# Mutational analysis of a 75-residue minibinder against a type III secretion needle co-chaperone from *Shewanella*

The target was the EscE/YscE/SsaE family type III secretion system needle protein co-chaperone from *Shewanella*.

Target sequence: MTASPVSMTTLEARLRANDADKEIQGIRQDLQDSSNWTKRQMNAGCRPEEYTQLTKDLAALDAANQVLDQIQSK

Starting binder sequence: MSEEEKKEKREQIQTDAAFFAVEAVREALKNGRKNIRDEVLKMMEEFKKATEDDPDLKEEEIEAPFEKILKRLDA

Predicted starting complex, target first:
């Protein structure tokens, strides 16, 4: 997979081109959707290795939300 | 640039680092799974490289939001 290098200037411009709260809210929605999907996979039954990976995915999603909380508390 | 402006720039860059760490998680999950660890590490290195010219930034401060996510993946 070849993705163009992400420009920090372009990413900064995205954050500042719109209301930062709107960008963050969209990200929170995506994280919530991913968390719900992940929980459904775990509840539907999966192999132990898959369960371990899905648990790590949930932990990462939780950590990402905590990072977002730090951005908004500033 | 004044000392006050340098401090504000440093805090803004730290906030950007946190935003990009979250973006890395989101991108990994959108692609059906990519290894979240790999995507977070990739974004962290790109951000560190983009900011390496600023002597006021400590590498640890830039890494902090990425490392928070990585530590949860390692638990």
């Amino acid at each position: 997979m070849t993705a163009s290098p992400v420009s920090m200037t372009t990413l900064e411009a995205r954050l500042r081109a719109n209301d930062a709260d709107k960008e963050i809210q969209g990200i929170r929605q995506d994280l919530q959707d991913s968390s719900n999907w992940t929980k459904r996979q775990m509840n539907a039954g999966c192999r132990p290795e898959e369960y371990t990976q899905l648990t790590k995915d949930l932990a990462a999603l939780d950590a990402a939300n905590q990072v977002l909380d730090q951005i908004q508390s500033k | 640039m004044s000392e006050e402006e340098k401090k504000e720039k440093r805090e803004q860059i730290q906030t950007d680092a946190a935003f990009f760490a979250v973006e890395a998680v989101r991108e990994a999950l959108k692609n059906g799974r990519k290894n979240i660890r790999d995507e977070v590490l990739k974004m962290m290195e790109e951000f560190k490289k983009a900011t390496e010219d600023d002597p006021d930034l400590k590498e640890e401060e830039i890494e902090a939001p990425f490392e928070k996510i990585l530590k949860r993946l390692d638990a």

All structures and binding outcomes reported here were computed; none was measured in an experiment.

## 1. R26K and M43S

Together, R26K and M43S were predicted to have a neutral influence on binding to the target, and the parent sequence was retained. Arg26, on the binder's first helix, formed a salt bridge with target Asp30 and also touched target Ile27, with target Arg14 nearby. Lys26 kept the salt bridge but lost the Ile27 contact. Residue 43, on the second helix, had no steady target contact before or after. The conserved positive charge opposite Asp30 probably explains the small effect.

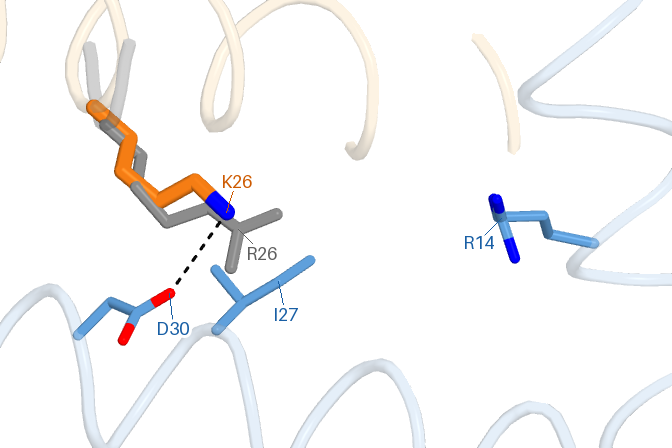
Close-up of R26K, with the old side chain in gray, the new one in orange and target residues Arg14, Ile27 and Asp30 in blue. The close-ups each come from a single predicted structure, whose polar contacts are dashed; the description keeps to bonds found in a majority of the models.

## 2. Q12H and F19D

For the binder carrying Q12H and F19D, the predicted association with the target was strongly disfavored relative to the parent sequence, which was retained. Both positions lie on helix 1. Gln12 had only slight contact with target Leu15 and Arg16, whereas Phe19 sat against target Leu15, Ile27 and Ile71. No reliable pose was predicted for the mutant. A likely contributor was Asp19, which would place a negative charge among nonpolar target side chains.

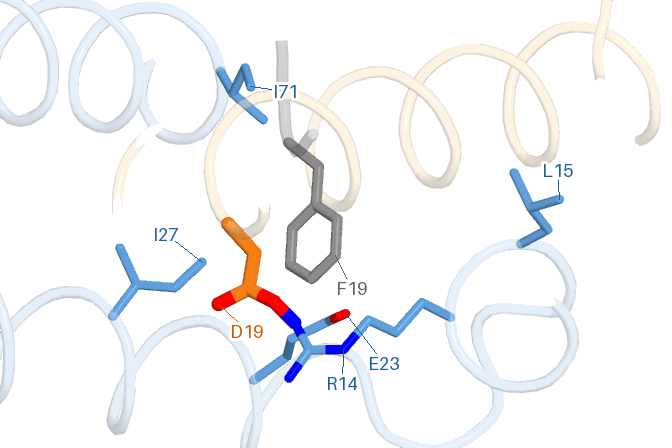
Close-up of F19D, with target residues including Leu15, Ile27 and Ile71.

## 3. R26S and L29F

In terms of predicted binding, the combination of R26S and L29F was neither a gain nor a loss relative to the parent sequence, which was retained. Ser26 gave up the salt bridge and kept only a slight contact with target Asp30. Leu29, one helical turn further along, had touched target Leu61; Phe29 reached Ser34, Asp57 and Leu61. The binder's Lys30 also formed a new salt bridge with Asp30, which may have compensated for the lost arginine.

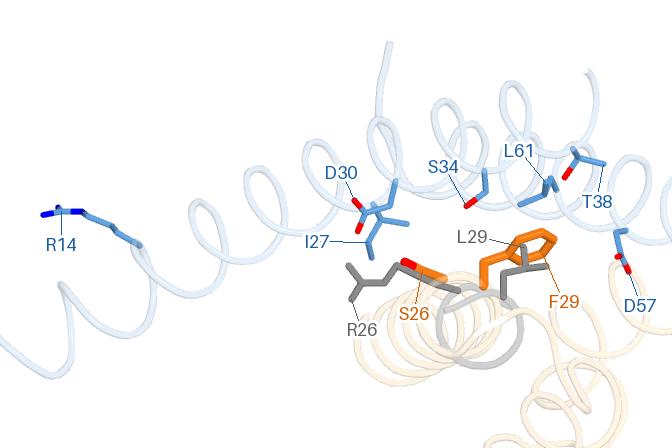
Close-up of L29F and R26S, with target residues including Asp30, Ser34, Asp57 and Leu61.

## 4. D16E and I69L

The D16E and I69L changes together seemed to hurt predicted binding, and the parent sequence was retained. Asp16, on helix 1, lay near the like-charged target Glu12, and glutamate kept that negative charge. Ile69, on helix 3, rested against target Ala60, Ala63 and Ala64. No reliable pose was obtained for the mutant, so the contacts do not show why two such conservative mutations should be costly, or which one mattered.

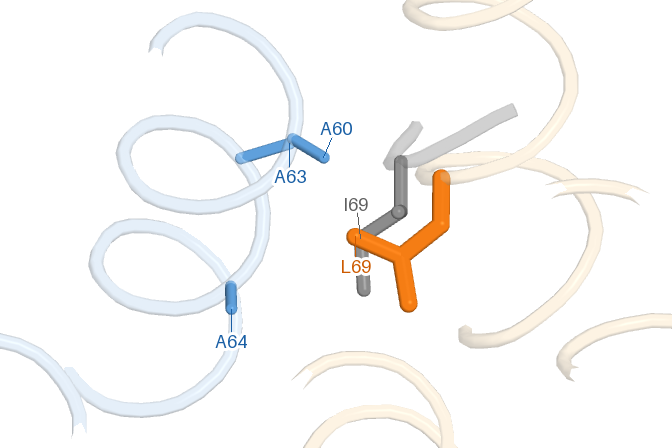
Close-up of I69L, with target residues Ala60, Ala63 and Ala64.

## 5. I36F and I69Q

I36F and I69Q, both within the binding region of the binder, were predicted to strongly disfavor binding to the target. The parent sequence was retained. Ile36, on helix 2, touched target Asp57 and Ala60, and Ile69 covered the nearby alanines from helix 3. The mutant had no reliable predicted pose. Polar Gln69 would suit this nonpolar patch poorly, which may have contributed, although the larger Phe36 was not tested separately.

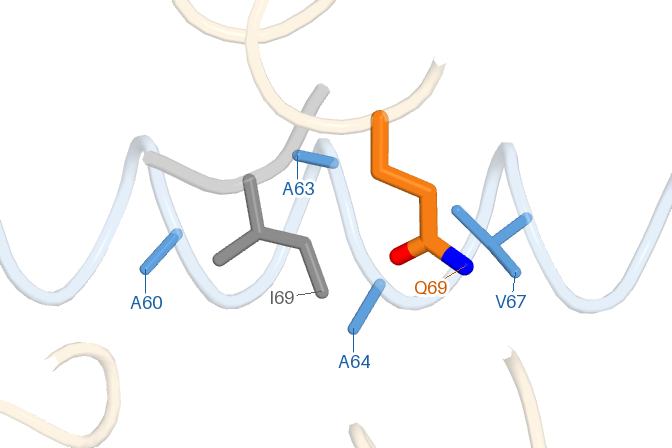
Close-up of I69Q, laid onto the pose of the earlier design, with target residues Ala60, Ala63, Ala64 and Val67.

## 6. E59K and L73I

For the binder carrying E59K and L73I, the predicted association with the target was favored over the parent sequence, and both mutations were carried forward. Residue 59, on helix 3, had no steady target contact as either glutamate or lysine. Residue 73, near the end of that helix, touched target Lys56 and Ala60 both as leucine and as isoleucine. Elsewhere, Leu29 gained a contact with target Ser34, while Glu23 lost a salt bridge with target Arg14. These contacts do not account for the gain.

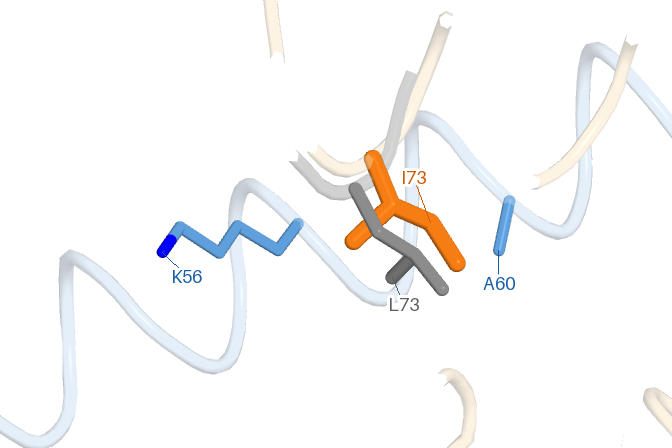
Close-up of L73I, with target residues Lys56 and Ala60.

## 7. P65Y and I69M

In terms of predicted binding, the combination of P65Y and I69M was a large step backward from the parent sequence, which was retained. Pro65, at the start of helix 3, touched target Val67. Ile69 now reached Val67 as well as Ala60, Ala63 and Ala64. The mutant gave no reliable pose. Methionine is nonpolar like isoleucine, so polarity does not explain the result at position 69, and the effect of the much larger Tyr65 cannot be separated from it.

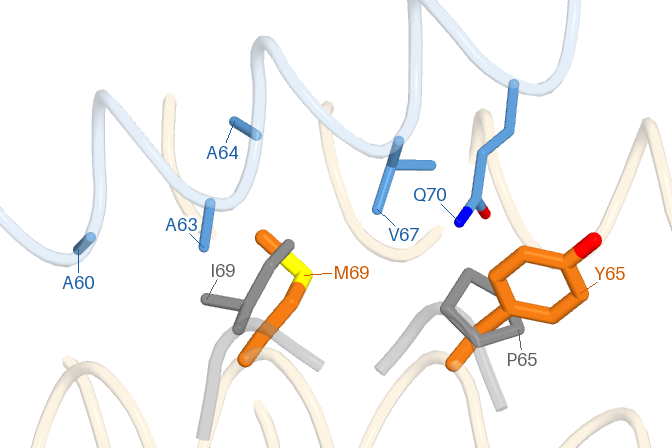
Close-up of I69M and P65Y, with target residues including Ala60, Ala63, Ala64 and Val67.

## 8. I36V and R72A

The I36V and R72A changes together seemed to help predicted binding, and both were carried forward. Val36 kept the contact with target Ala60 but lost the one with Asp57. Arg72, on helix 3, had made a salt bridge with target Asp62, a hydrogen bond to Gln66 and contacts with Ala59 and Ala63; Ala72 kept only Ala59. Val25 gained target Leu61, and the Leu29 backbone gained a hydrogen bond to Ser34. The improvement despite the lost polar contacts is not explained by the contacts alone.

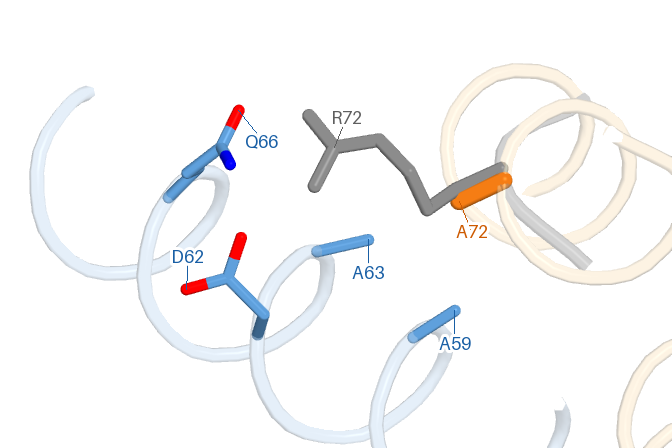
Close-up of R72A, with target residues Ala59, Asp62, Ala63 and Gln66.

## 9. V22Y and R26V

V22Y and R26V, both within the binding region of the binder, were predicted to strongly disfavor binding to the target. The parent sequence was retained. Val22 had nestled against target Ala64, Val67 and Leu68. Tyr22 kept Ala64, turned to Ile27 and Leu31, and hydrogen-bonded through its side chain to the Ile27 backbone. Val26 lost the salt bridge with Asp30. Nearby, Phe19 lost Ile71, Val25 lost Ala64 and Leu29 lost its backbone hydrogen bond. The larger tyrosine may have disturbed these neighbors.

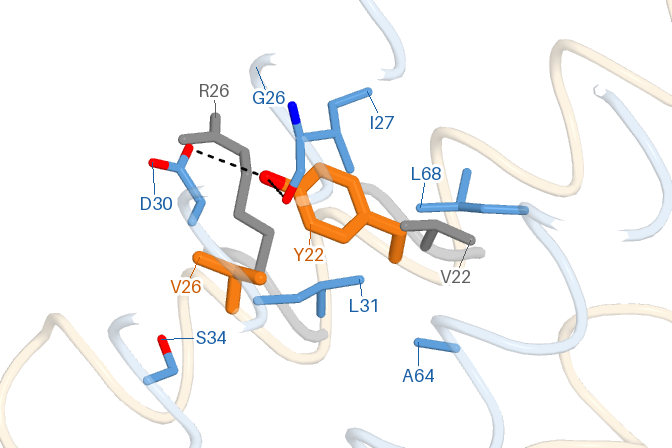
Close-up of V22Y and R26V, with target residues including Ile27, Asp30, Leu31 and Ala64.

## 10. E23L and I73W

For the binder carrying E23L and I73W, the predicted association with the target was on par with the parent sequence, which was retained. Glu23, on helix 1, had touched target Val6; Leu23 touched Leu11 and Ile27 instead. Trp73 kept Lys56 and Ala60 and added a hydrogen bond from its backbone to Lys56. Val25 and Val36, however, each lost contact with Ala60, and the Leu29 backbone lost its hydrogen bond to Ser34. These losses may have offset the added contacts.

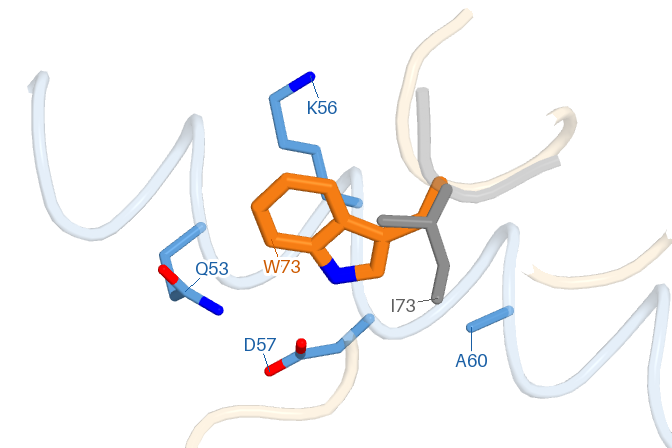
Close-up of I73W, with target residues Gln53, Lys56, Asp57 and Ala60.

## 11. V25E and L29A

In terms of predicted binding, the combination of V25E and L29A was a large step backward from the parent sequence, which was retained. Val25 sat at the center of helix 1's contact with target Ala60, Leu61 and Ala64, and Leu29 touched Asp57 and Leu61. The mutant had no reliable pose. Glu25 would bring charge to a nonpolar patch while Ala29 would offer less side chain to cover Leu61, so either could have contributed.

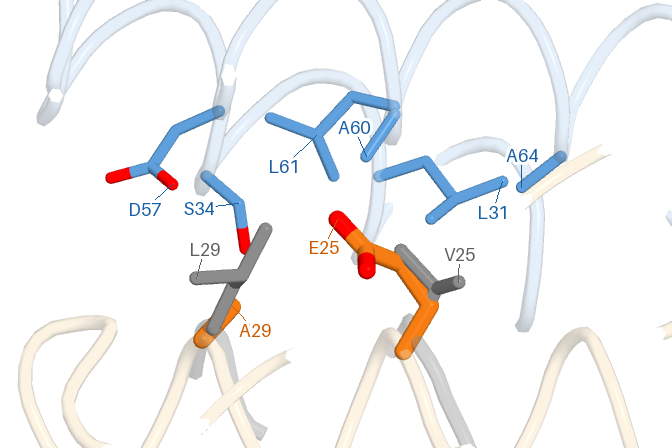
Close-up of V25E and L29A, with target residues including Asp57, Ala60, Leu61 and Ala64.

## 12. A18G and K68F

The A18G and K68F changes together seemed to help predicted binding, and both were carried forward. Ala18, on helix 1, had touched target Ile71; Gly18 was left with only slight contact there and at Val67. Lys68, on helix 3, had hydrogen-bonded to target Gln66. Phe68 lost that bond but lay against Ala63, Gln66 and Val67. Elsewhere, Asn31 gained a hydrogen bond and contact with target Trp37, while Lys30 lost its salt bridge with Asp30. The nonpolar surface of Phe68 may have helped.

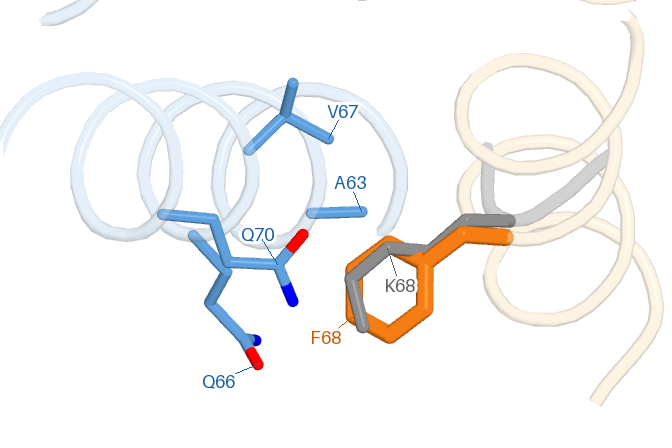
Close-up of K68F, with target residues Ala63, Gln66, Val67 and Gln70.

## 13. Q14L and N35S

Together, Q14L and N35S were predicted to disfavor binding to the target, and the parent sequence was retained. Residue 14, on helix 1, had no steady target contact in either form. Asn35, in the loop between helices 1 and 2, had only slight contact with target Gln53, and Ser35 had none. Elsewhere, Asn31 lost Trp37 and Val36 lost Ala60, while Phe20 gained Ser7 and Phe47 gained Met8. The direct contacts of the mutated residues offer little explanation.

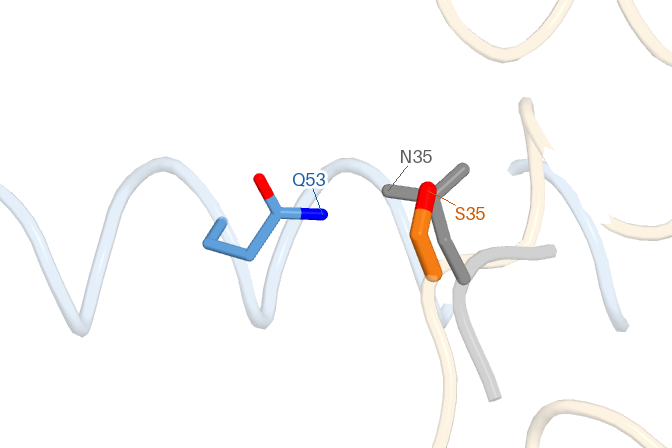
Close-up of N35S, with target residue Gln53.

## 14. V25I and V36E

For the binder carrying V25I and V36E, the predicted association with the target was disfavored relative to the parent sequence, which was retained. Ile25 kept all of valine's contacts: target Ala60, Leu61 and Ala64. Val36 had touched Ala60, whereas Glu36 lost that contact and lay near the like-charged Asp57. This repulsion is a plausible cause. Asn31 also lost Trp37 and Ile69 lost Ala60.

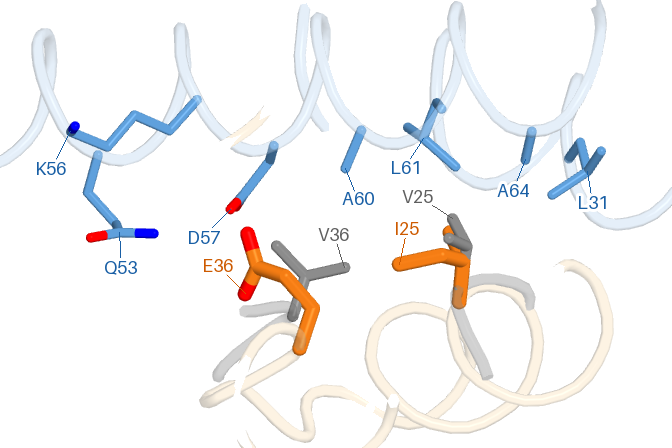
Close-up of V25I and V36E, with target residues including Asp57, Ala60, Leu61 and Ala64.

## 15. R26Q and L29M

In terms of predicted binding, the combination of R26Q and L29M was neither a gain nor a loss relative to the parent sequence, which was retained. Gln26 replaced the salt bridge with a hydrogen bond to target Asp30. Met29 kept Asp57 and Leu61 and touched Ser34, although the backbone hydrogen bond to Ser34 was lost. Arg33 gained Trp37 and a salt bridge with Asp57, while Asn31 lost Trp37. Retained polarity at position 26 and nonpolar character at position 29 may explain the small effect.

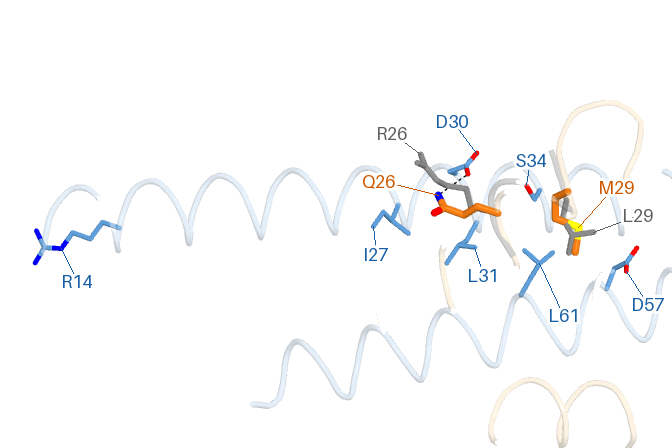
Close-up of L29M and R26Q, with target residues including Asp30, Ser34, Asp57 and Leu61.

## 16. N31M and I69S

The N31M and I69S changes together seemed to hurt predicted binding, and the parent sequence was retained. Asn31, in the loop after helix 1, had hydrogen-bonded to target Trp37; Met31 made only slight contact with it. Ile69 had covered Ala60, Ala63 and Val67, and Ser69 kept only a slight contact with Ala63. The small, polar serine probably left this nonpolar patch less well covered, though the share due to N31M is unknown.

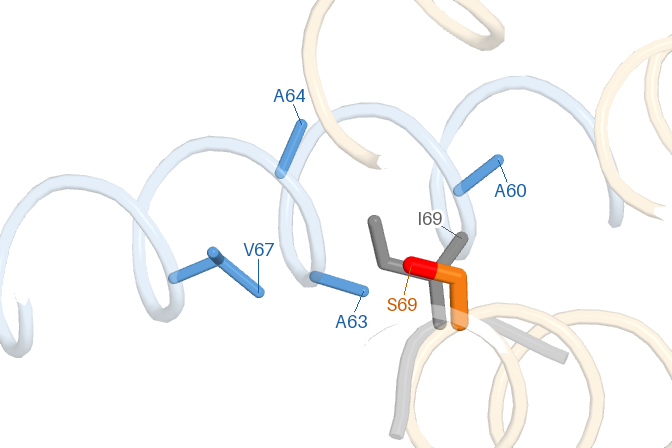
Close-up of I69S, with target residues Ala60, Ala63, Ala64 and Val67.

## 17. F20I and R26K

Together, F20I and R26K were predicted to have a neutral influence on binding to the target, and the parent sequence was retained. Phe20, on helix 1, had only slight contact with target Leu11 and Glu12; Ile20 touched Met8 instead. Lys26 kept the contacts with Ile27 and Asp30, including the salt bridge, but also lay near the like-charged Arg14. Asn31 lost its hydrogen bond to Trp37. The preserved charge pairing with Asp30 is consistent with the small effect.

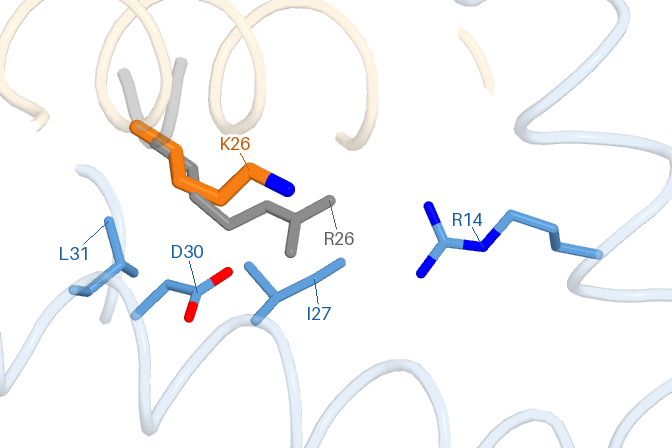
Close-up of R26K, with target residues Arg14, Ile27, Asp30 and Leu31.

## Final design

The best design was the mutant from section 12, which combined A18G, I36V, E59K, K68F, R72A and L73I. Its binding was predicted to be far better than that of the starting binder, with a confidently modelled interface.

Final binder sequence: MSEEEKKEKREQIQTDAGFFAVEAVREALKNGRKNVRDEVLKMMEEFKKATEDDPDLKKEEIEAPFEFILKAIDA

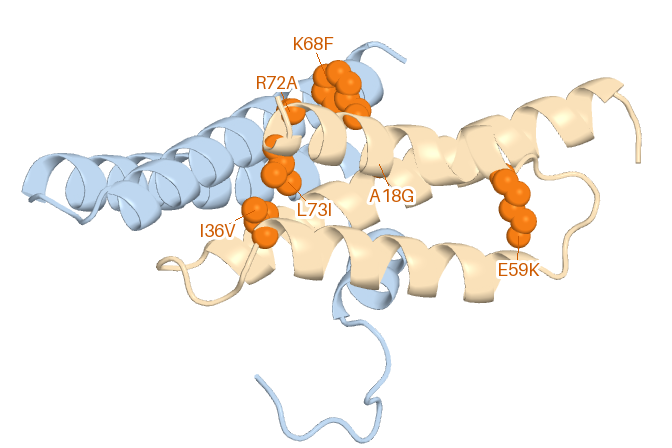
The whole final complex, with the target in pale blue, the binder in pale orange and side chains that differ from the start shown as orange spheres.

## What this target wants from a binder

The predictions favored a nonpolar face on helix 1, with Phe19, Val22, Val25 and Leu29 set against target residues such as Leu15, Ile27, Leu61, Ala64 and Ile71. Mutants with a charge at position 19 or 25, or tyrosine at 22, fell sharply, though always alongside a second mutation. Position 29 accepted phenylalanine or methionine in neutral pairs.

On helix 3, Ile69 appeared the least replaceable: mutants with leucine, methionine, glutamine or serine there all lost ground, again in pairs. Phe68, Ala72 and Ile73 each arrived in an improved pair, and tryptophan at 73 was tolerated. On helix 2, a small nonpolar valine at position 36 was favored as part of a pair, while pairs containing phenylalanine or glutamate there did worse.

Position 26 was more forgiving. Arginine, lysine, glutamine and serine all appeared in designs of similar predicted strength, so a salt bridge with Asp30 seemed useful but not essential. The predictions therefore favor keeping the nonpolar patches covered, keeping negative charge away from them and from Asp57, and not judging a mutation by its count of polar contacts: removing Arg72's was compatible with a gain.